The target is 7,8-dihydroneopterin aldolase from Balneolaceae.

Target sequence: METLNIKGMKFRGFHGVHAHEKKEGNDFEVDVIIDCNLSEAAKKDDLSATIDYVQIEAIAKQVMEGPSVNLIEHLALQLGSKMKEMFALLNEFEVRIRKLNPPIGTETDYTEVRMRWPR

Starting minibinder sequence: GELSEEEAFEIVRELLNRYPPDIIRQIGLILYRRYKDSEVAKYFHSLLIMTDEQLERLKKEFQ

Predicted starting complex, target first:
């Protein structure tokens, strides 16, 4: 099974339930993992035959730097919906969003959601 | 020419029913290049990047 992976995309956003998160922001990381066939792109060295990961970054940026929401689950669902619209027929992919250094008391590297399509 | 979404879906259905996966992907690339500026280009692009298994599942959805 071949995948195209865009991992560790970094964003600053004002997502979270606490007032200080909405005011000061949090750091986030986003992964996108797409189950796909890469044979034509590999054989032809042709950008038109592969997935445009620049477009994936653009929609991740739009979501992650967009309006404040409370939950990273909601961000993941928003991002996945935009990816489904972009791909049209291909619908097997996973979105991962990490909130770094979350304000949960104990020093914690991140909280993470992983959502897989189809749903 | 321009294609409607309905016409694009009919083309996809015919390709899935008539051809093996490697041919579907090659035709998908040709159609993607031809209709690159159209809103339906994404349907043809999807075909070209799908695995054999994904194309088989899609074929069943279109039956």
């Amino acid at each position: 099974m071949e995948t195209l992976n865009i991992k560790g995309m970094k964003f600053r956003g004002f997502h979270g339930v606490h007032a200080h998160e909405k005011k000061e922001g949090n750091d986030f990381e986003v992964d996108v993992i797409i189950d796909c066939n890469l044979s034509e792109a590999a054989k032809k060295d042709d950008l038109s035959a592969t997935i445009d990961y620049v477009q994936i970054e653009a929609i991740a940026k739009q979501v992650m730097e967009g309006p404040s929401v409370n939950l990273i689950e909601h961000l993941a669902l928003q991002l996945g919906s935009k990816m489904k619209e972009m791909f049209a027929l291909l619908n097997e992919f996973e979105v991962r969003i990490r909130k770094l250094n979350p304000p949960i008391g104990t020093e914690t590297d991140y909280t993470e959601v992983r959502m897989r399509w189809p749903r | 020419g321009e294609l409607s979404e309905e016409e694009a879906f009919e083309i996809v259905r015919e390709l899935l029913n008539r051809y093996p996966p490697d041919i579907i992907r090659q035709i998908g690339l040709i159609l993607y290049r031809r209709y690159k500026d159209s809103e339906v280009a994404k349907y043809f692009h999807s075909l070209l990047i799908m695995t054999d298994e994904q194309l088989e599942r899609l074929k069943k959805e279109f039956q």

None of these binders has been made or tested, and all structures and binding effects are computed predictions.

Q: The first variant combines F9N and R57E. In the starting design, binder F9 in helix 1 grazes target L89, and binder R57 in helix 4 forms a salt bridge with target E92. Which is predicted to bind more strongly, the variant or the starting design?

A: The starting design, which remains the current lead. The variant cannot be placed reliably on the target. A glutamate at position 57 would plausibly repel target E92, and losing the F9 ring may loosen the binder's own packing, but the two effects cannot be separated.

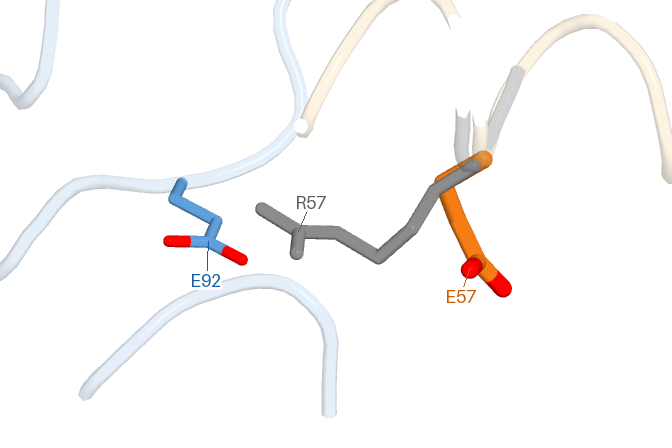
Binder mutation R57E beside target E92, with the old side chain in gray, the new one in orange and the target in blue. The close-ups each come from a single predicted structure, whose polar contacts are dashed; the text counts only contacts that most of the models share.

Q: F9L puts a leucine in place of the binder's helix 1 phenylalanine, which lightly touches target L89. Does this variant lose or gain affinity relative to the current lead?

A: Neither a gain nor a loss is predicted, and the mutation is not kept. Leucine brushes target L89 much as phenylalanine does, suggesting that this marginal contact needs no aromatic ring.

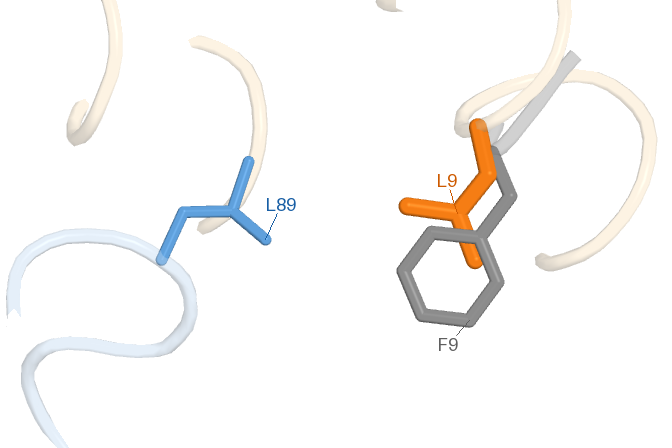
Binder mutation F9L beside target L89.

Q: Binder L47, in helix 3, also makes only glancing contact with target L89. Is binding preserved, improved or reduced following L47Y?

A: Predicted binding is reduced, so the leucine stays. No dependable bound structure emerges, and the faint original contact does not explain the loss. Perhaps the larger, more polar tyrosine fits poorly among the binder's helices.

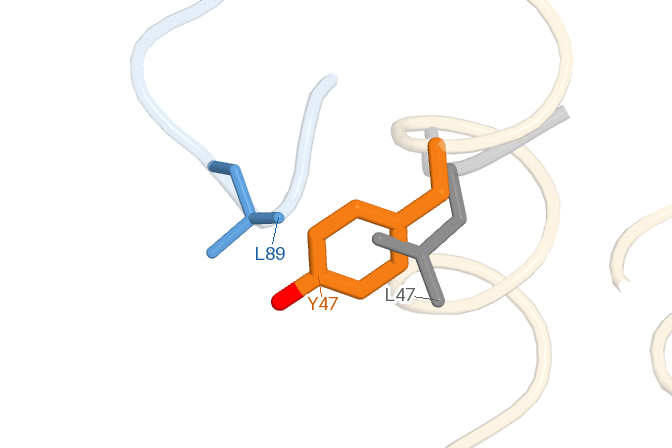
Binder mutation L47Y near target L89.

Q: Binder M50 lies in the loop between helices 3 and 4 and rests against target L89 and L90. What is the expected outcome of M50W relative to the current lead?

A: Binding is likely impaired, and the lead is unchanged. The tryptophan's contacts are uncertain. Methionine can bend to follow the surface of the target's leucines, whereas a broad, rigid indole probably cannot, even though it too is hydrophobic.

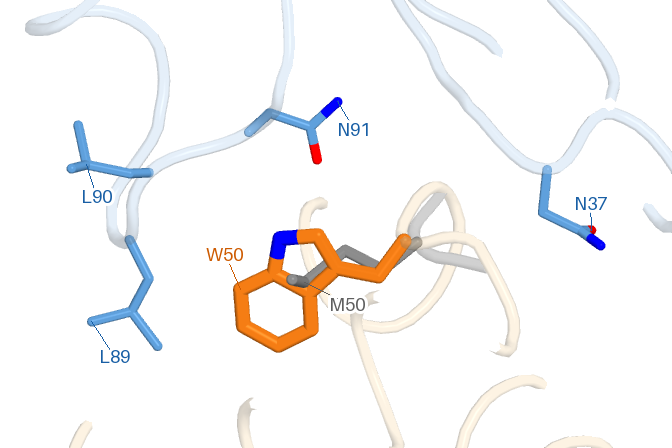
Binder mutation M50W among target N37, L89, L90 and N91.

Q: This variant pairs R33L with L58F. Binder R33 in helix 2 makes a salt bridge with target D46, and binder L58 in helix 4 leans on target L89. Which binds more strongly, the variant or the current lead?

A: The lead is predicted to be stronger and is retained. The variant has no well-defined placement. One mutation puts a nonpolar group beside a target acid and the other adds bulk near target L89, so either or both could be responsible.

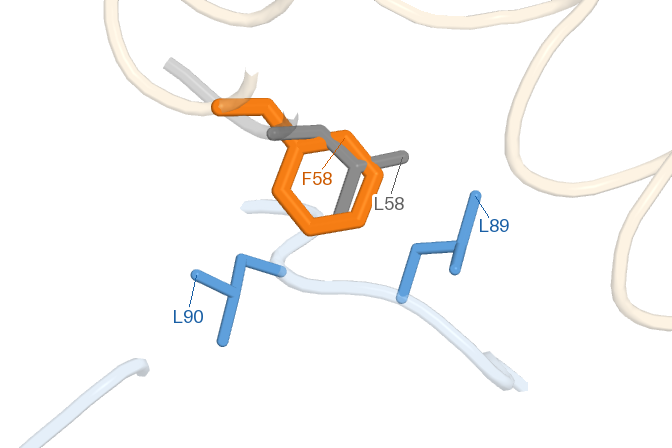
Binder mutation L58F beside target L89 and L90.

Q: Binder T51, in the loop after helix 3, nestles against target C36 and N37. Does the T51F variant lose or gain affinity?

A: It loses a great deal of predicted affinity and is set aside. Its binding geometry is unresolved. The small threonine sits where binder and target loops meet, and a phenyl ring there would probably hold them apart.

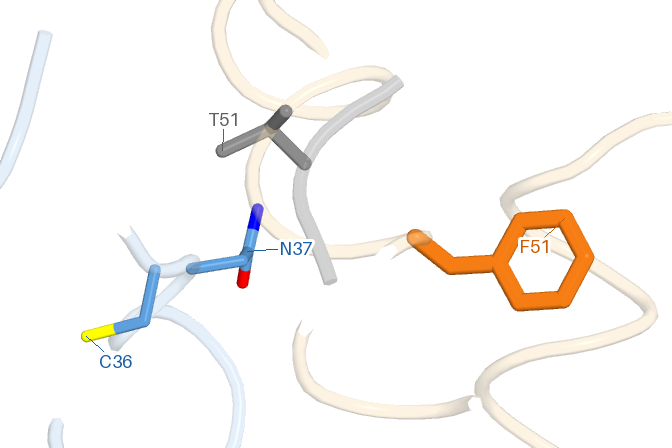
Binder mutation T51F, overlaid on the lead's pose, with target C36 and N37.

Q: Binder Q26, in helix 2, just reaches target E40. Is binding preserved, improved or reduced following Q26R?

A: It is preserved in the prediction, and the lead keeps Q26. The arginine still only skims target E40, forming no salt bridge, while binder L29 loses its contact with target K44. Merely placing opposite charges near each other seems to offer little here.

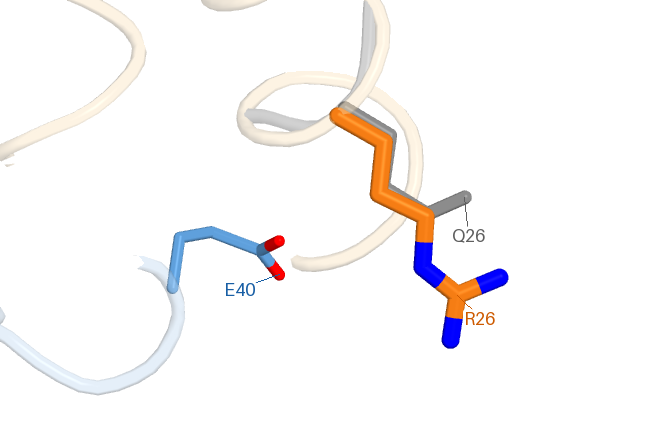
Binder mutation Q26R near target E40.

Q: Binder K42, in helix 3, lies against target A88. What binding outcome is expected from K42R?

A: Binding is likely comparable to the current lead's, so the mutation is not carried forward. Arginine keeps the contact with target A88 and adds a hydrogen bond to the backbone of target E85. Binder H45 also gains one to the backbone of target S48, while binder L29 loses touch with target A49. These changes may offset one another, or the new bonds may be worth little in competition with water.

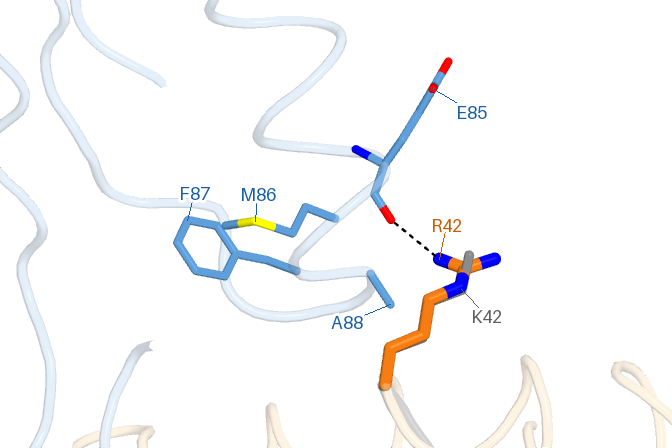
Binder mutation K42R beside target E85, M86, F87 and A88.

Q: L48V shortens a side chain in the binder's helix 3 that sits against target A49. Ranked against the current lead, which binds more strongly?

A: The variant is predicted to be stronger and becomes the current lead. Valine contacts target E40 as well as A49. Binder R25 now meets target E40, binder L29 meets target S48, and binder H45 hydrogen-bonds to that serine's backbone, although binder Q54 loses its contact with target E92. The smaller side chain may let helices 2 and 3 settle closer to the target.

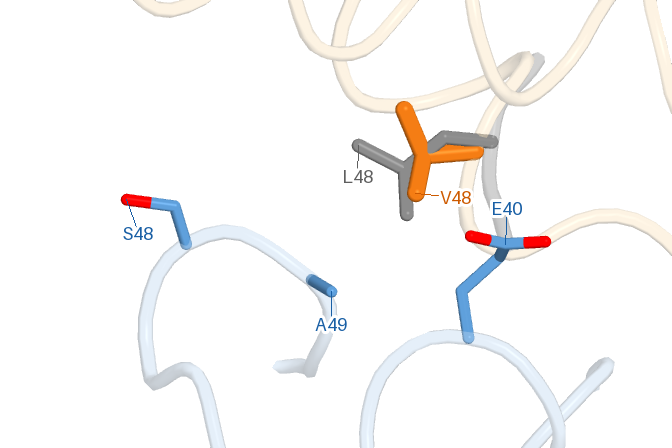
Binder mutation L48V with target E40, S48 and A49.

Q: R33A and S46K come together on the lead carrying V48. Binder R33 pairs with target D46. Binder S46, in helix 3, hydrogen-bonds to the backbone of target F87 and L89 and fits against that leucine. Does the variant lose or gain affinity?

A: A large loss is predicted, and neither mutation is kept. No trustworthy complex emerges. Lysine is probably too long to replace a serine tucked against the target backbone, and alanine cannot form a salt bridge, but this variant does not reveal each mutation's share.

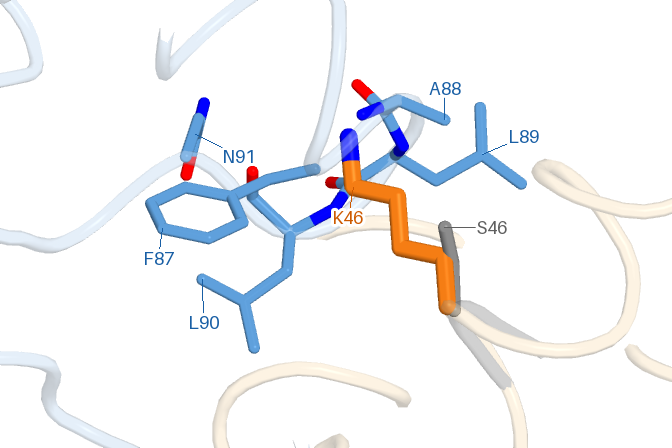
Binder mutation S46K, overlaid on the lead's pose, with target F87, A88, L89, L90 and N91.

Q: Binder V12, in helix 1, makes a hydrophobic contact with target L89. Is binding preserved, improved or reduced following V12I?

A: Modelled binding is preserved, and the lead retains valine. Despite its extra carbon, isoleucine only grazes target L89, and binder L58 loses its contact with that residue. The site seems to absorb a small increase in size without benefiting from it.

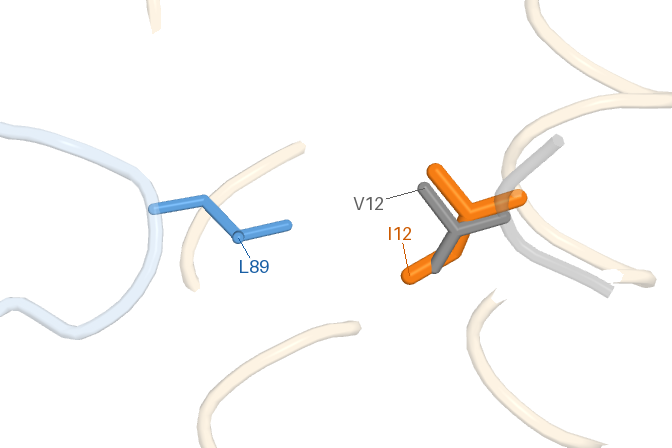
Binder mutation V12I beside target L89.

Q: R25Y and L29A both alter helix 2. Binder R25 lies along target N37 and E40, while binder L29 contacts target K44 and S48. What outcome is expected relative to the current lead?

A: Binding is likely to be severely impaired, so the lead stands. The new contacts cannot be assigned with confidence. Alanine may leave a gap, and tyrosine may suit this polar patch less well than a flexible, positive arginine does. Neither mutation is examined alone.

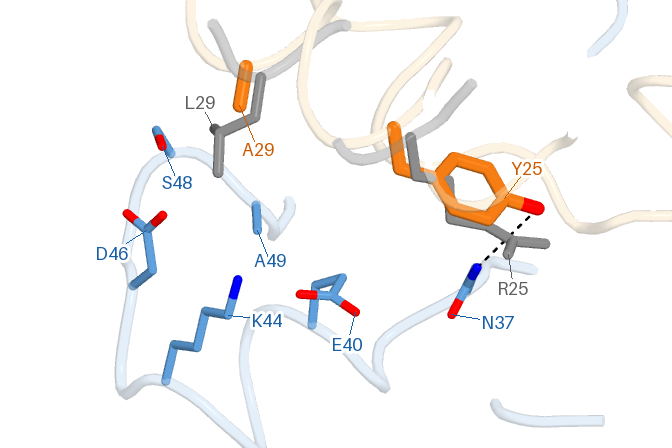
Binder mutations R25Y and L29A with target N37, E40, K44, D46, S48 and A49.

Q: R33N replaces the binder's helix 2 arginine, the salt bridge partner of target D46, with a short, neutral amide. Which binds more strongly, this variant or the current lead?

A: Neither; they look equivalent in the prediction, and the lead is unchanged. Asparagine gives up the salt bridge and hydrogen-bonds to target S48. A positive charge here therefore seems dispensable, at least when another polar contact takes its place.

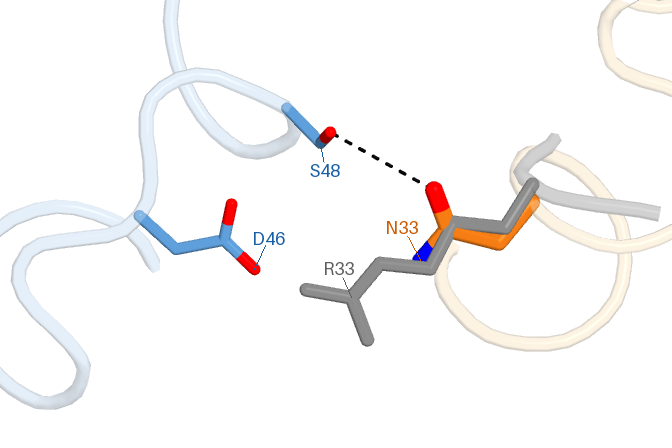
Binder mutation R33N beside target D46 and S48.

Q: Q26E and R33K are combined in helix 2. In the current lead, binder Q26 has no consistent contact with the target, and binder R33 pairs with target D46. Does the variant lose or gain affinity?

A: It gains predicted affinity, and both mutations join L48V in the lead. Binder E26 forms a salt bridge with target K44, while binder K33 maintains the one with target D46. The added charge pair is a plausible explanation, though neither mutation can be credited alone.

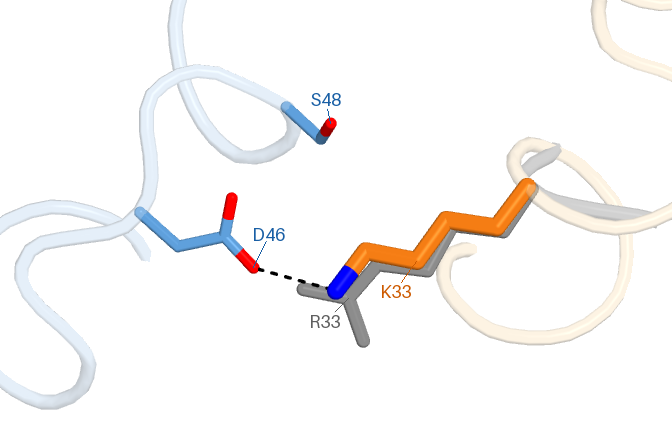
Binder mutation R33K beside target D46 and S48.

Q: Binder E53, in helix 4, makes no lasting contact with the target. Is binding preserved, improved or reduced following E53R?

A: Predicted binding is improved, and E53R is carried forward. The new arginine forms a salt bridge with target E92, which also pairs with binder R57. Reversing the charge probably supplies an attraction and relieves some repulsion between nearby acids.

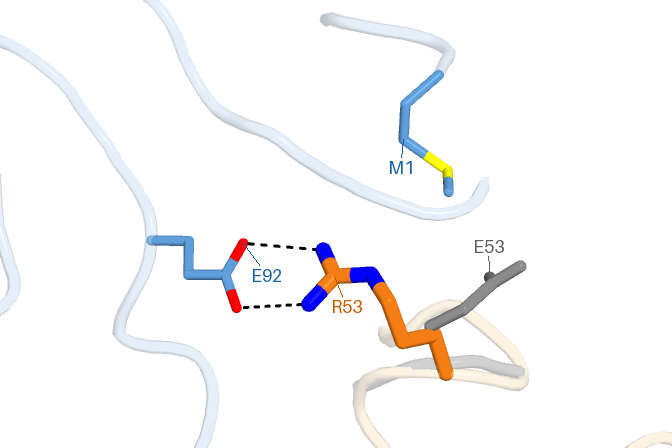
Binder mutation E53R with target M1 and E92.

Q: M50W is now applied to the lead carrying E26, K33, V48 and R53, where the binder's loop methionine still rests on target L89 and L90. What is the expected outcome in this setting?

A: Binding is likely far weaker, and methionine stays. Again the variant has no reliable placement. Improvements elsewhere apparently cannot make up for a poor fit in this loop.

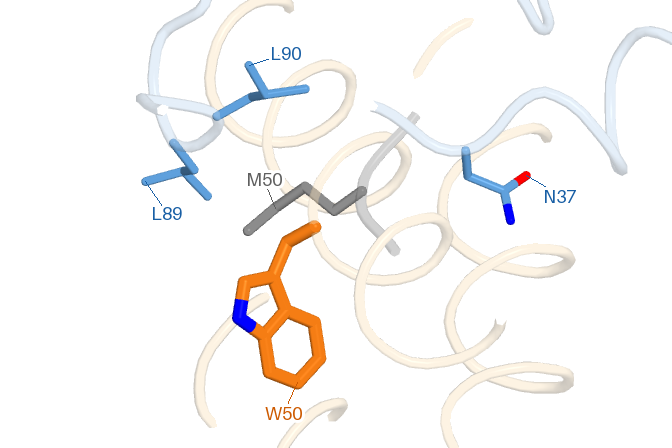
Binder mutation M50W, overlaid on the lead's pose, with target N37, L89 and L90.

Q: M50D puts a short, acidic side chain at the same binder position, where methionine touches target L89 and L90. Which binds more strongly, the variant or the current lead?

A: The lead is predicted to bind much more strongly and is kept. The aspartate's contacts are unresolved, but burying a charge against leucines is generally costly. Taken with M50W, this suggests that the position needs both nonpolar character and a suitable shape.

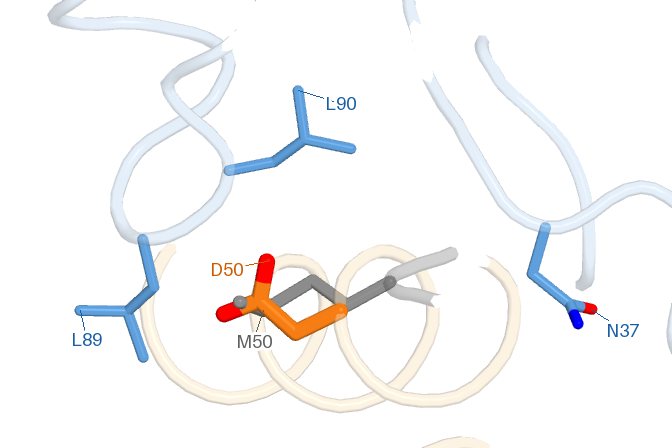
Binder mutation M50D, overlaid on the lead's pose, with target N37, L89 and L90.

Q: V12F introduces an aromatic ring in the binder's helix 1, where valine meets target L89. Does this variant lose or gain affinity relative to the current lead?

A: It is predicted to lose affinity and is not adopted. Phenylalanine still contacts target L89, but binder M50 no longer reaches target L90. The ring, considerably bulkier than the tolerated isoleucine, may disturb the neighbouring packing.

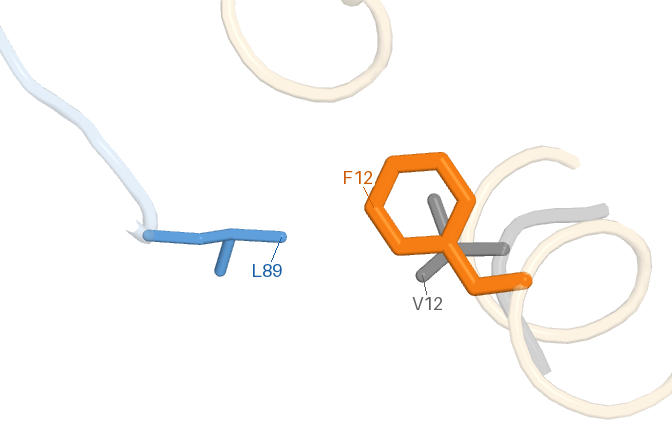
Binder mutation V12F beside target L89.

The best design overall carries Q26E, R33K, L48V and E53R. It is predicted to bind far better than the starting design, and its interface is modelled with confidence.

Final sequence: GELSEEEAFEIVRELLNRYPPDIIREIGLILYKRYKDSEVAKYFHSLVIMTDRQLERLKKEFQ

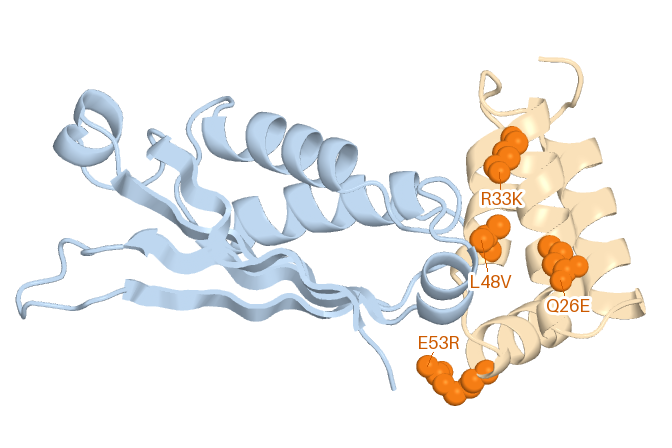
The final complex, with the target in pale blue, the binder in pale orange and the side chains that differ from the start as orange spheres.

The predictions favor a binder that surrounds target L89 and its neighbours with closely fitted, largely nonpolar side chains. Binder V12, Y43, M50 and L58 meet target L89, while binder I49 and M50 cover target L90. Methionine suits position 50, and valine or isoleucine suits position 12.

They also favor compact residues where the chains approach closely: valine at binder position 48, threonine at 51 and probably serine at 46, although that serine is changed only alongside another mutation. Binder H45, S46 and Q54 hydrogen-bond to the target backbone, and the backbone of binder I49 pairs with that of target N37.

Around this core, the predictions favor complementary charges, with binder R53 and R57 facing target E92. Binder E26 and K33 are favored as a pair, near target K44 and D46 respectively, though the E26 salt bridge is not a steady feature of the final model and position 33 also accepts asparagine. Binder R25 and L29 hold helix 2 against the target, and replacing them together is predicted to be very costly.

The main things to avoid are a charge against the target's leucines, probably an acid facing target E92, and excess bulk. New aromatic rings at binder positions 12, 47, 50 and 51 each weaken predicted binding.